A cysteine, flanked by a proline and a histidine, sits in a largely helical patch of hydrophobic residues and lysines. This is the binding site on the target, Cullin-associated NEDD8-dissociated protein 1 from flowering plants (Mesangiospermae); the sequence may be just one domain.

Target sequence: MSLPDHYDVKMPCHLILSKLADKCPSAVLAVLDSLVDPLQKTINFKPKQDAVKQEVDRNEDMIRSALRAIASLNRISGGDCSHKFKNLMTEISRSPALSEKYYSIRNE

Starting minibinder, 76 residues: MSKEEDRVRRALRKLADELLDAFDELADSPDPDSFKTILDIAVRIFKFAEVGDEEERERLFEADFEILEELRRRAK

Predicted complex (target, then binder):
């Protein structure tokens, strides 16, 4: 399955997670551990070398939507959050490309 | 992509769109169980979309559509 066929499902889900973080933070934090692997896979997905511009742009939109959801999850997390989530945040901070996008999104 | 994969993708997109609609309809509700139900369905969609396992998917979400329809009905 190619990435363009998944963006129509994943991006609404990222938006819903962001909205739910505002409405029921305790419930979202209870499942935070289960959200990490999917989010990590999305922000690390690279289009093929021969991908056309449209596919590259869609992948960038997908990464940004995932980073928005991650920012919402980070905002509601505290000192006792998931170790997997803390590792995801560390991974983002150590990647110049991801870090630039993430902090751009947070400053919106 | 098989016809079966395409059909499941459309069903998941419809379910995700209906989750957004349900959230908007319930946004002022004081009922936290409604938002937890929306969360549970969203997590299932999100995990399934990341894994992409075509053969398990349709049966898992039919009940979710029914649950979501009832939740939206009770909001009105």
């Amino acid at each position: 399955m190619s990435l363009p066929d998944h963006y129509d499902v994943k991006m609404p889900c990222h938006l819903i997670l962001s909205k739910l973080a505002d409405k029921c933070p305790s419930a979202v934090l209870a499942v935070l551990d289960s959200l990490v692997d999917p989010l990590q896979k999305t922000i690390n997905f690279k289009p093929k070398q021969d991908a056309v511009k449209q596919e590259v742009d869609r992948n960038e939109d997908m990464i940004r939507s995932a980073l928005r959801a991650i920012a919402s999850l980070n905002r509601i997390s505290g000192g006792d959050c998931s170790h997997k989530f803390k590792n995801l945040m560390t991974e983002i901070s150590r990647s110049p490309a991801l870090s630039e996008k993430y902090y751009s999104i947070r400053n919106e | 992509m098989s016809k079966e994969e395409d059909r499941v993708r459309r069903a998941l997109r419809k379910l995700a769109d209906e989750l957004l609609d349900a959230f908007d309809e319930l946004a002022d509700s004081p009922d936290p169980d409604s938002f937890k139900t929306i969360l549970d369905i969203a997590v299932r969609i999100f995990k399934f979309a990341e894994v992409g396992d075509e053969e398990e998917r349709e049966r898992l979400f039919e009940a979710d559509f029914e649950i979501l329809e009832e939740l939206r009905r009770r909001a009105k």

Every structure and every verdict on binding here comes from computation, with no experiment behind it. The binder meets the site with two helices and nearby loops. Each variant adds mutations to the best binder so far, the incumbent, and is compared with it.

## Variant 1: position 27

What happens to affinity when A27W is introduced into the binder?

Result: Predicted affinity holds steady, and the starting design remains the incumbent. This loop residue hydrogen-bonds to target K23 through its backbone, which tryptophan does just as alanine did. The large ring finds no contact of its own, though binder A49 now touches target H6.

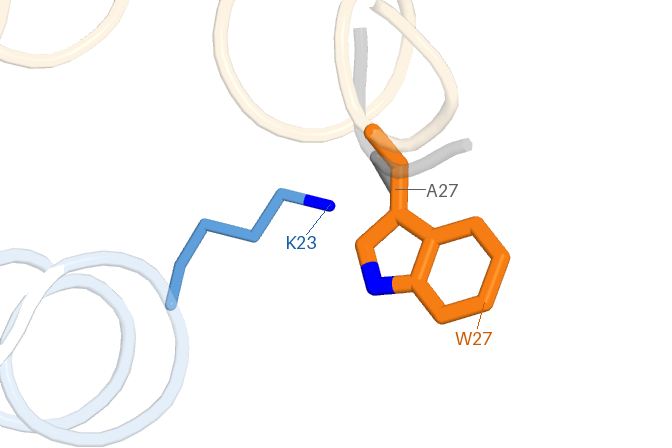
A27W beside target K23, with the old side chain gray, the new one orange and target residues blue. Throughout, dashed lines are the polar contacts of just the one model drawn; some don't hold up in repeat predictions, and the text doesn't count them.

## Variant 2: position 27

Would A27E hurt how the binder sticks?

Result: No, likely no real effect, so it is not kept. Glutamate preserves the backbone hydrogen bond and rests against target K23, but forms no salt bridge. The side chain here seems to matter little.

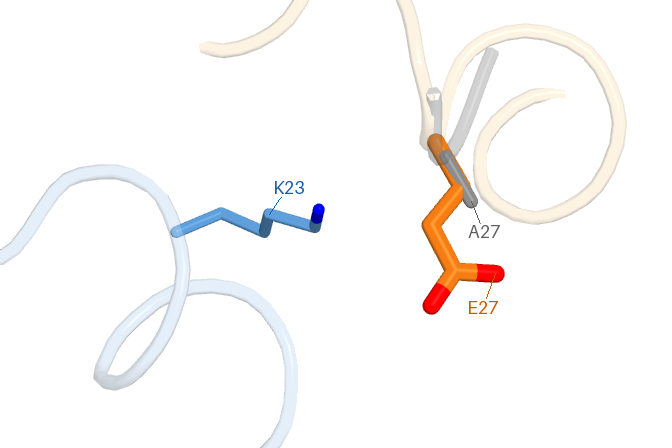
A27E beside target K23.

## Variant 3: positions 23, 39 and 47

Is the F23W/L39S/K47R version a better binder than the incumbent?

Result: No, it is predicted to be far poorer, with no reliable bound arrangement. In the incumbent, F23 on the first helix lies against target K19, L20 and K23. On the second, L39 covers target L20, A27, V28 and V31, and K47 touches target S34. Serine probably leaves that hydrophobic patch uncovered, but the mutations cannot be judged separately.

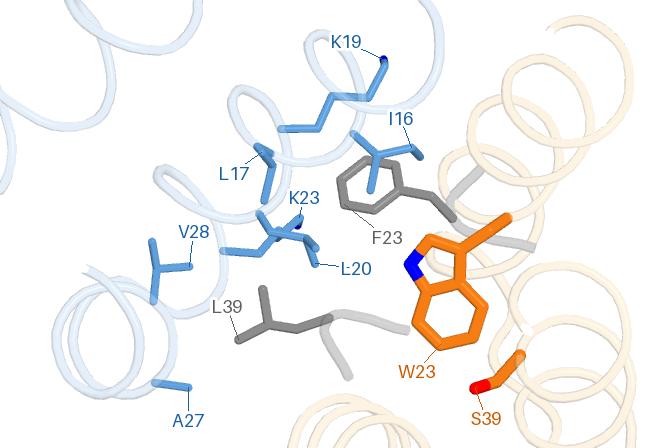
L39S and F23W laid onto the earlier design's pose, near target K19, L20, K23, A27 and V28.

## Variant 4: position 5

How does affinity respond to E5L?

Result: It holds steady in the prediction, and the incumbent stays. Glutamate on the first helix touches target M1, whereas leucine has no lasting partner. Binder R9 also stops packing against target H6. These peripheral contacts appear to contribute little.

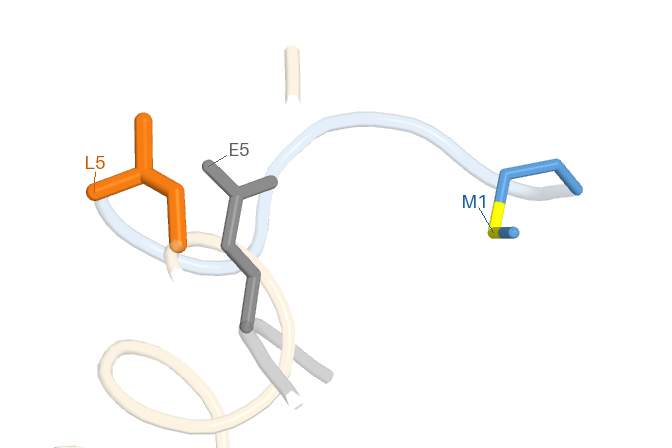
E5L near target M1.

## Variant 5: positions 12, 35 and 50

Would L12M/F35R/E50I weaken binding?

Result: Yes, it is predicted to hurt badly, and the binder cannot be placed with confidence. In the incumbent, L12 touches target V9, and F35 meets target L20 and K23. Loop residue E50 makes a salt bridge to target K10 and hydrogen bonds to target K41 and T42. Isoleucine cannot pair with a lysine's charge, which may matter, although no mutation is isolated.

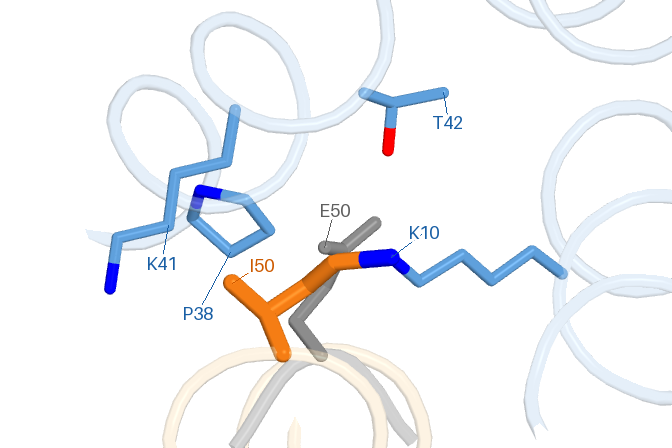
E50I near target K10, P38, K41 and T42.

## Variant 6: positions 20, 39 and 43

Does L20F/L39M/V43L make a better binder?

Result: No, a far poorer one is predicted, without a dependable complex. Binder L20 normally sits among target P12, L15, I16 and K19, binder L39 on the patch around target V28, and binder V43 against target L35. All the replacements are hydrophobic, so their size or shape is the likelier problem.

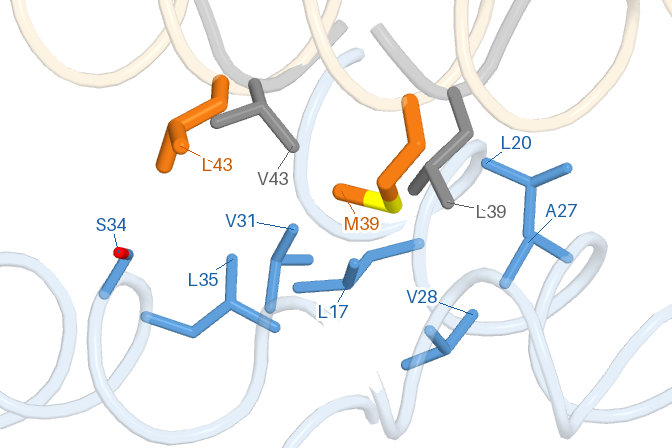
L39M and V43L near target L20, V28, V31 and L35.

## Variant 7: positions 19, 38 and 46

What happens to affinity with L19H/I38L/F46D?

Result: Predicted affinity falls sharply, and no convincing pose emerges. In the incumbent, L19 touches target I16, I38 touches target L20, and F46 on the second helix nestles among target C13, H14, L17, P38 and L39. Burying aspartate in that largely nonpolar pocket is plausibly costly, though the other mutations may share the blame.

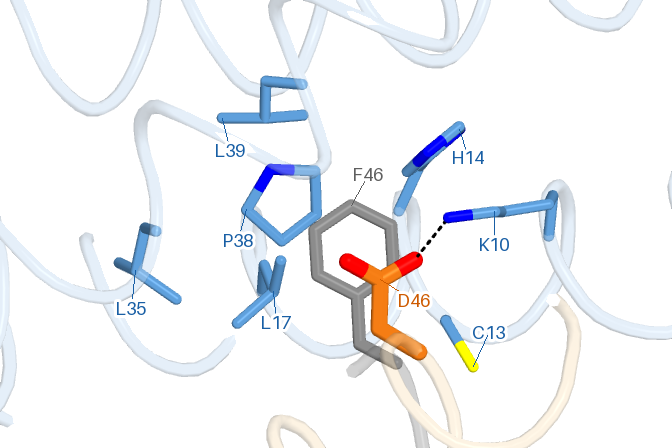
F46D among target C13, H14, L17, P38 and L39.

## Variant 8: position 39

Would L39Q alone hurt binding?

Result: Yes, it is predicted to hurt greatly, leaving the binder's position uncertain. Leucine covers target L20, A27, V28 and V31, whose side chains offer glutamine's amide no hydrogen bonds. This single mutation suggests that the patch wants a nonpolar partner.

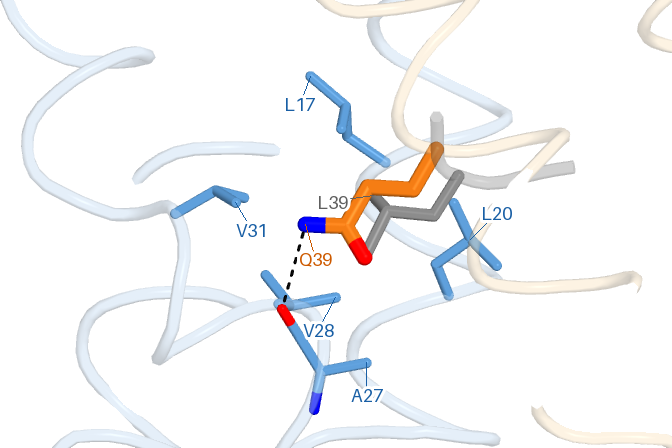
L39Q facing target L20, A27, V28 and V31.

## Variant 9: position 35

Is the F35G version better than the incumbent?

Result: No, it is modelled as far poorer, with no trustworthy placement. Glycine removes the side chain that leans on target L20 and K23, and its flexibility may also loosen the binder's second helix. Either effect could explain the loss.

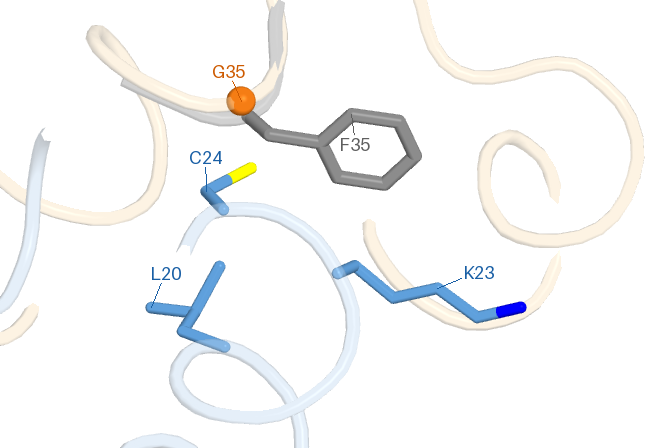
F35G near target L20, K23 and C24.

## Variant 10: positions 39, 45 and 46

Where does affinity go with L39W/I45N/F46Y?

Result: It is predicted to fall steeply, and the complex is unresolved. Tryptophan adds bulk at the patch around target V28, asparagine replaces the isoleucine touching target C13, and tyrosine adds a hydroxyl in the pocket by target L17. Crowding and misplaced polar groups are both possible causes.

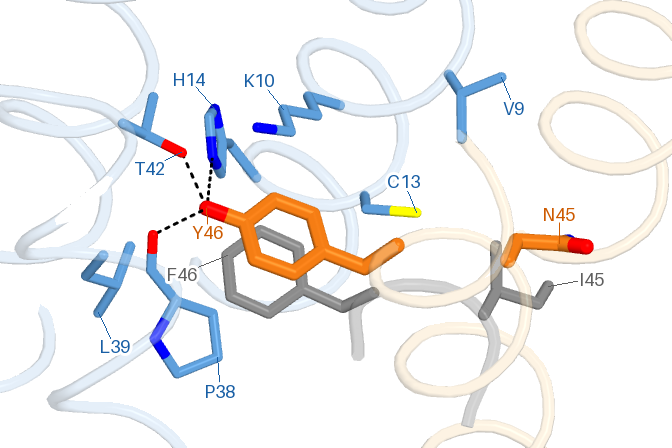
F46Y and I45N near target C13, H14, P38 and L39.

## Variant 11: position 34

Would S34D hurt how the binder sticks?

Result: No, it is predicted to help, and this variant becomes the incumbent. Neither serine nor aspartate keeps a contact with the target, so the contacts do not explain the gain. Aspartate near the start of the second helix might stabilize it, or complement the site's lysines from a distance.

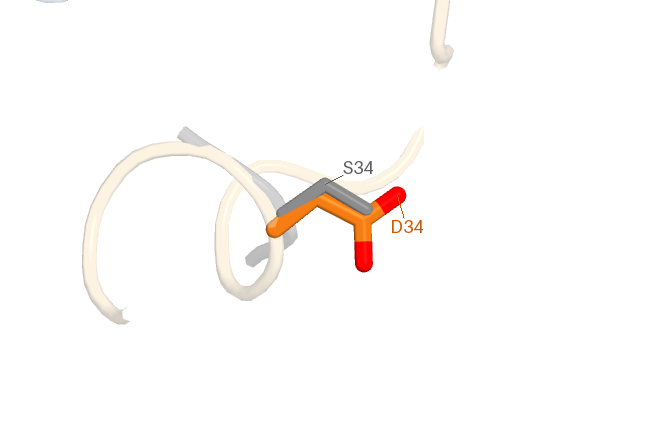
S34D, with no target residue close enough to be drawn.

## Variant 12: position 46

Is the F46L version a better binder?

Result: Yes, it is predicted to be far better and takes over as incumbent, keeping S34D. Leucine retains target C13, H14, L17 and P38, gives up target L35 and L39, and adds target K10. Elsewhere, binder A16 reaches target V9 and binder E50 reaches target H6, while binder I38 leaves target L20. A smaller hydrophobic side chain may let the helices seat more comfortably.

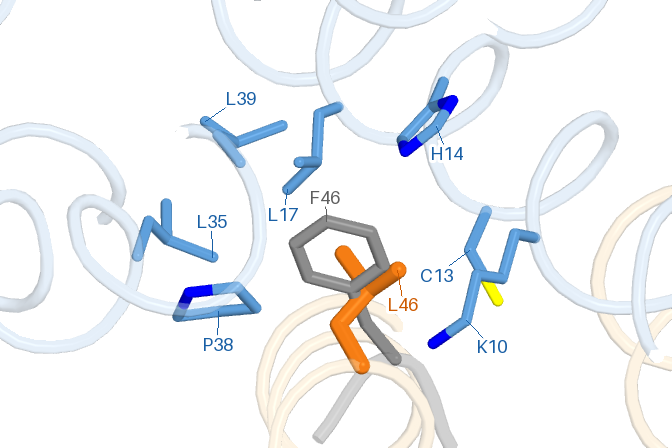
F46L among target K10, C13, H14, L17 and P38.

## Variant 13: positions 35, 42 and 50

What does F35L/A42L/E50D do to affinity?

Result: Predicted affinity falls, so the incumbent stands. Leucine at 35 keeps target K23 and C24 but loses target L20. Leucine at 42 packs against target C13, I16 and L17, where alanine scarcely reaches. Aspartate at 50 trades target H6 for a salt bridge to target K10 and contact with target K41. Meanwhile, binder A16 and L20 both lose target P12, hinting that the local gains displace the first helix.

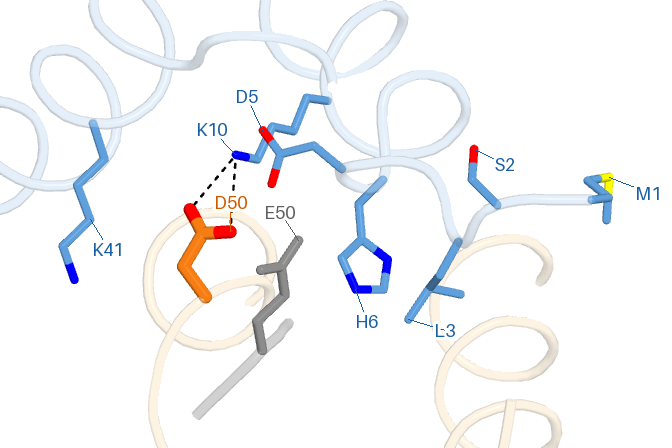
E50D near target H6, K10 and K41.

## Variant 14: position 49

Would A49L weaken binding?

Result: Yes, it is predicted to hurt and is dropped. Alanine in this loop only grazes target H6, while leucine packs against target H6, V9 and K10. However, neighboring binder E50 leaves H6 and comes close to target D37. Repulsion between those two acids may outweigh the added packing.

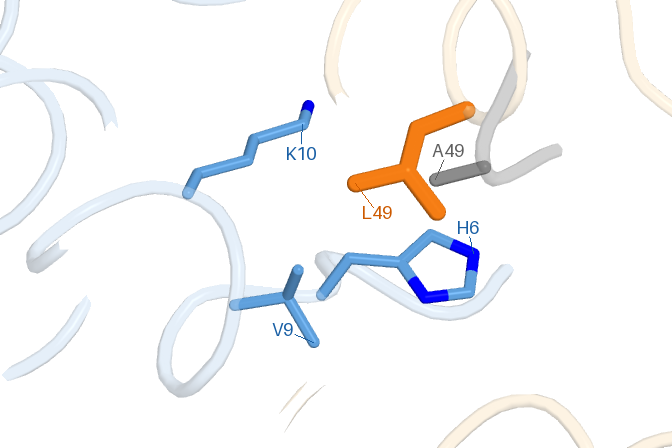
A49L against target H6, V9 and K10.

## Variant 15: positions 1, 27 and 39

Does M1L/A27S/L39R improve on the incumbent?

Result: No, it is predicted to be a poorer binder. Position 1 loses its contact with target M1, while serine at 27 preserves the backbone bond to target K23. Arginine at 39 hydrogen-bonds to the backbone of target A27 and touches target A27 and V31, but abandons target L20 and V28. Given L39Q, that lost coverage is the leading suspect.

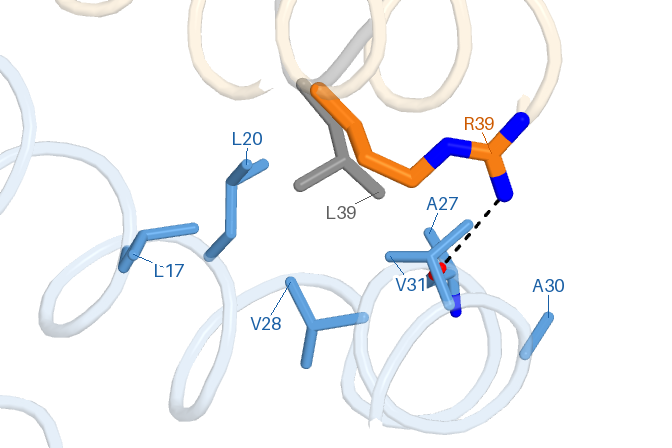
L39R near target L20, A27, V28 and V31.

## Variant 16: positions 20, 46 and 49

What happens to affinity when L20Y/L46D/A49W is introduced?

Result: Computed affinity falls a long way, and the incumbent stays. Tyrosine at 20 keeps target L15 and I16 but loses target P12. Aspartate at 46 forms a salt bridge with target K10 while letting go of target C13, H14 and L17. Tryptophan at 49 spreads over target D5, H6, V9 and K10, and binder L12 and A16 lose their packing. New contacts at the rim apparently cannot replace those in the center.

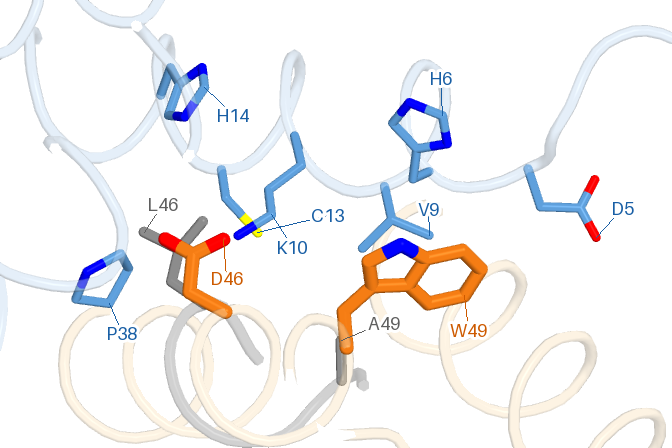
L46D and A49W near target H6, V9, K10, C13 and H14.

## Variant 17: positions 13, 35 and 42

Would R13A/F35R/A42V hurt binding?

Result: No, it should help according to the prediction, and it becomes the incumbent. Alanine at 13 still touches target D8 but loses the salt bridge. Arginine at 35 packs against target L20 and C24, probably through its long hydrocarbon stem, and leaves target K23, which now pairs with binder D28. Valine at 42 reaches target C13, I16 and L17, although the first helix sheds some packing. No mutation can be credited alone, but F35R, also present in variant 5, is evidently tolerable in this setting.

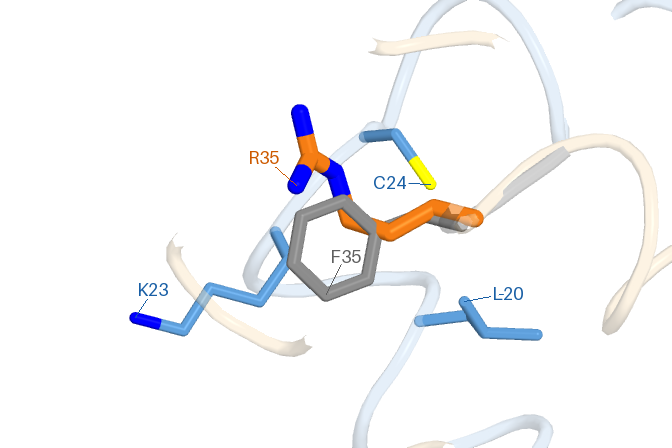
F35R near target L20, K23 and C24.

## The overall best

Variant 17 is the best design, combining R13A/S34D/F35R/A42V/F46L. It is predicted to bind far better than the starting design, with a confidently modelled interface.

Final sequence: MSKEEDRVRRALAKLADELLDAFDELADSPDPDDRKTILDIVVRILKFAEVGDEEERERLFEADFEILEELRRRAK

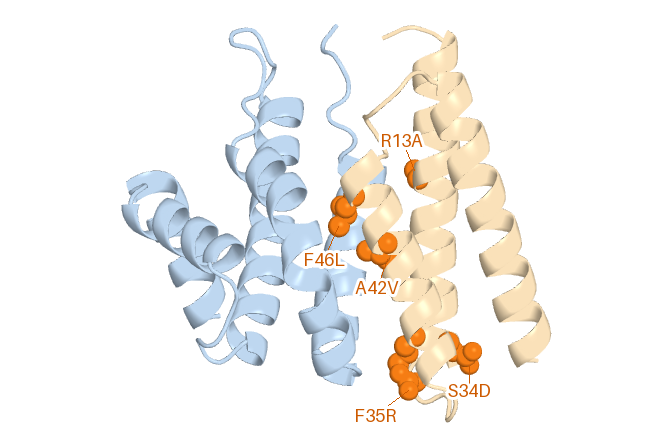
The final complex, with the target pale blue, the binder pale orange and side chains that differ from the start as orange spheres.

## What this target wants

The predictions favor medium-sized hydrophobic side chains on the binder's second helix. Leucine at 39 covers target L20, A27, V28 and V31, and every variant replacing it fares worse. Leucine at 46 suits the pocket at target C13, H14, L17 and P38 much better than phenylalanine. Valine at 42 fits between them in the best design, though it is never tested alone.

Position 35 appears to need a side chain that reaches target L20, either phenylalanine or, in the right company, arginine. On the first helix, binder L20 and F23 cover the stretch from target L15 to K23; they are changed only in combinations, all predicted to be poorer.

Acidic residues suit the edges, where binder D28 pairs with target K23 and binder E50 with target K10 and K41. Aspartate at 34 is favored without any steady contact, while positions 5 and 27 tolerate the substitutions tried.

The predictions argue against polar or charged residues at 39 and 46, glycine at 35, and extra bulk at 49, where added contacts do not bring better modelled binding.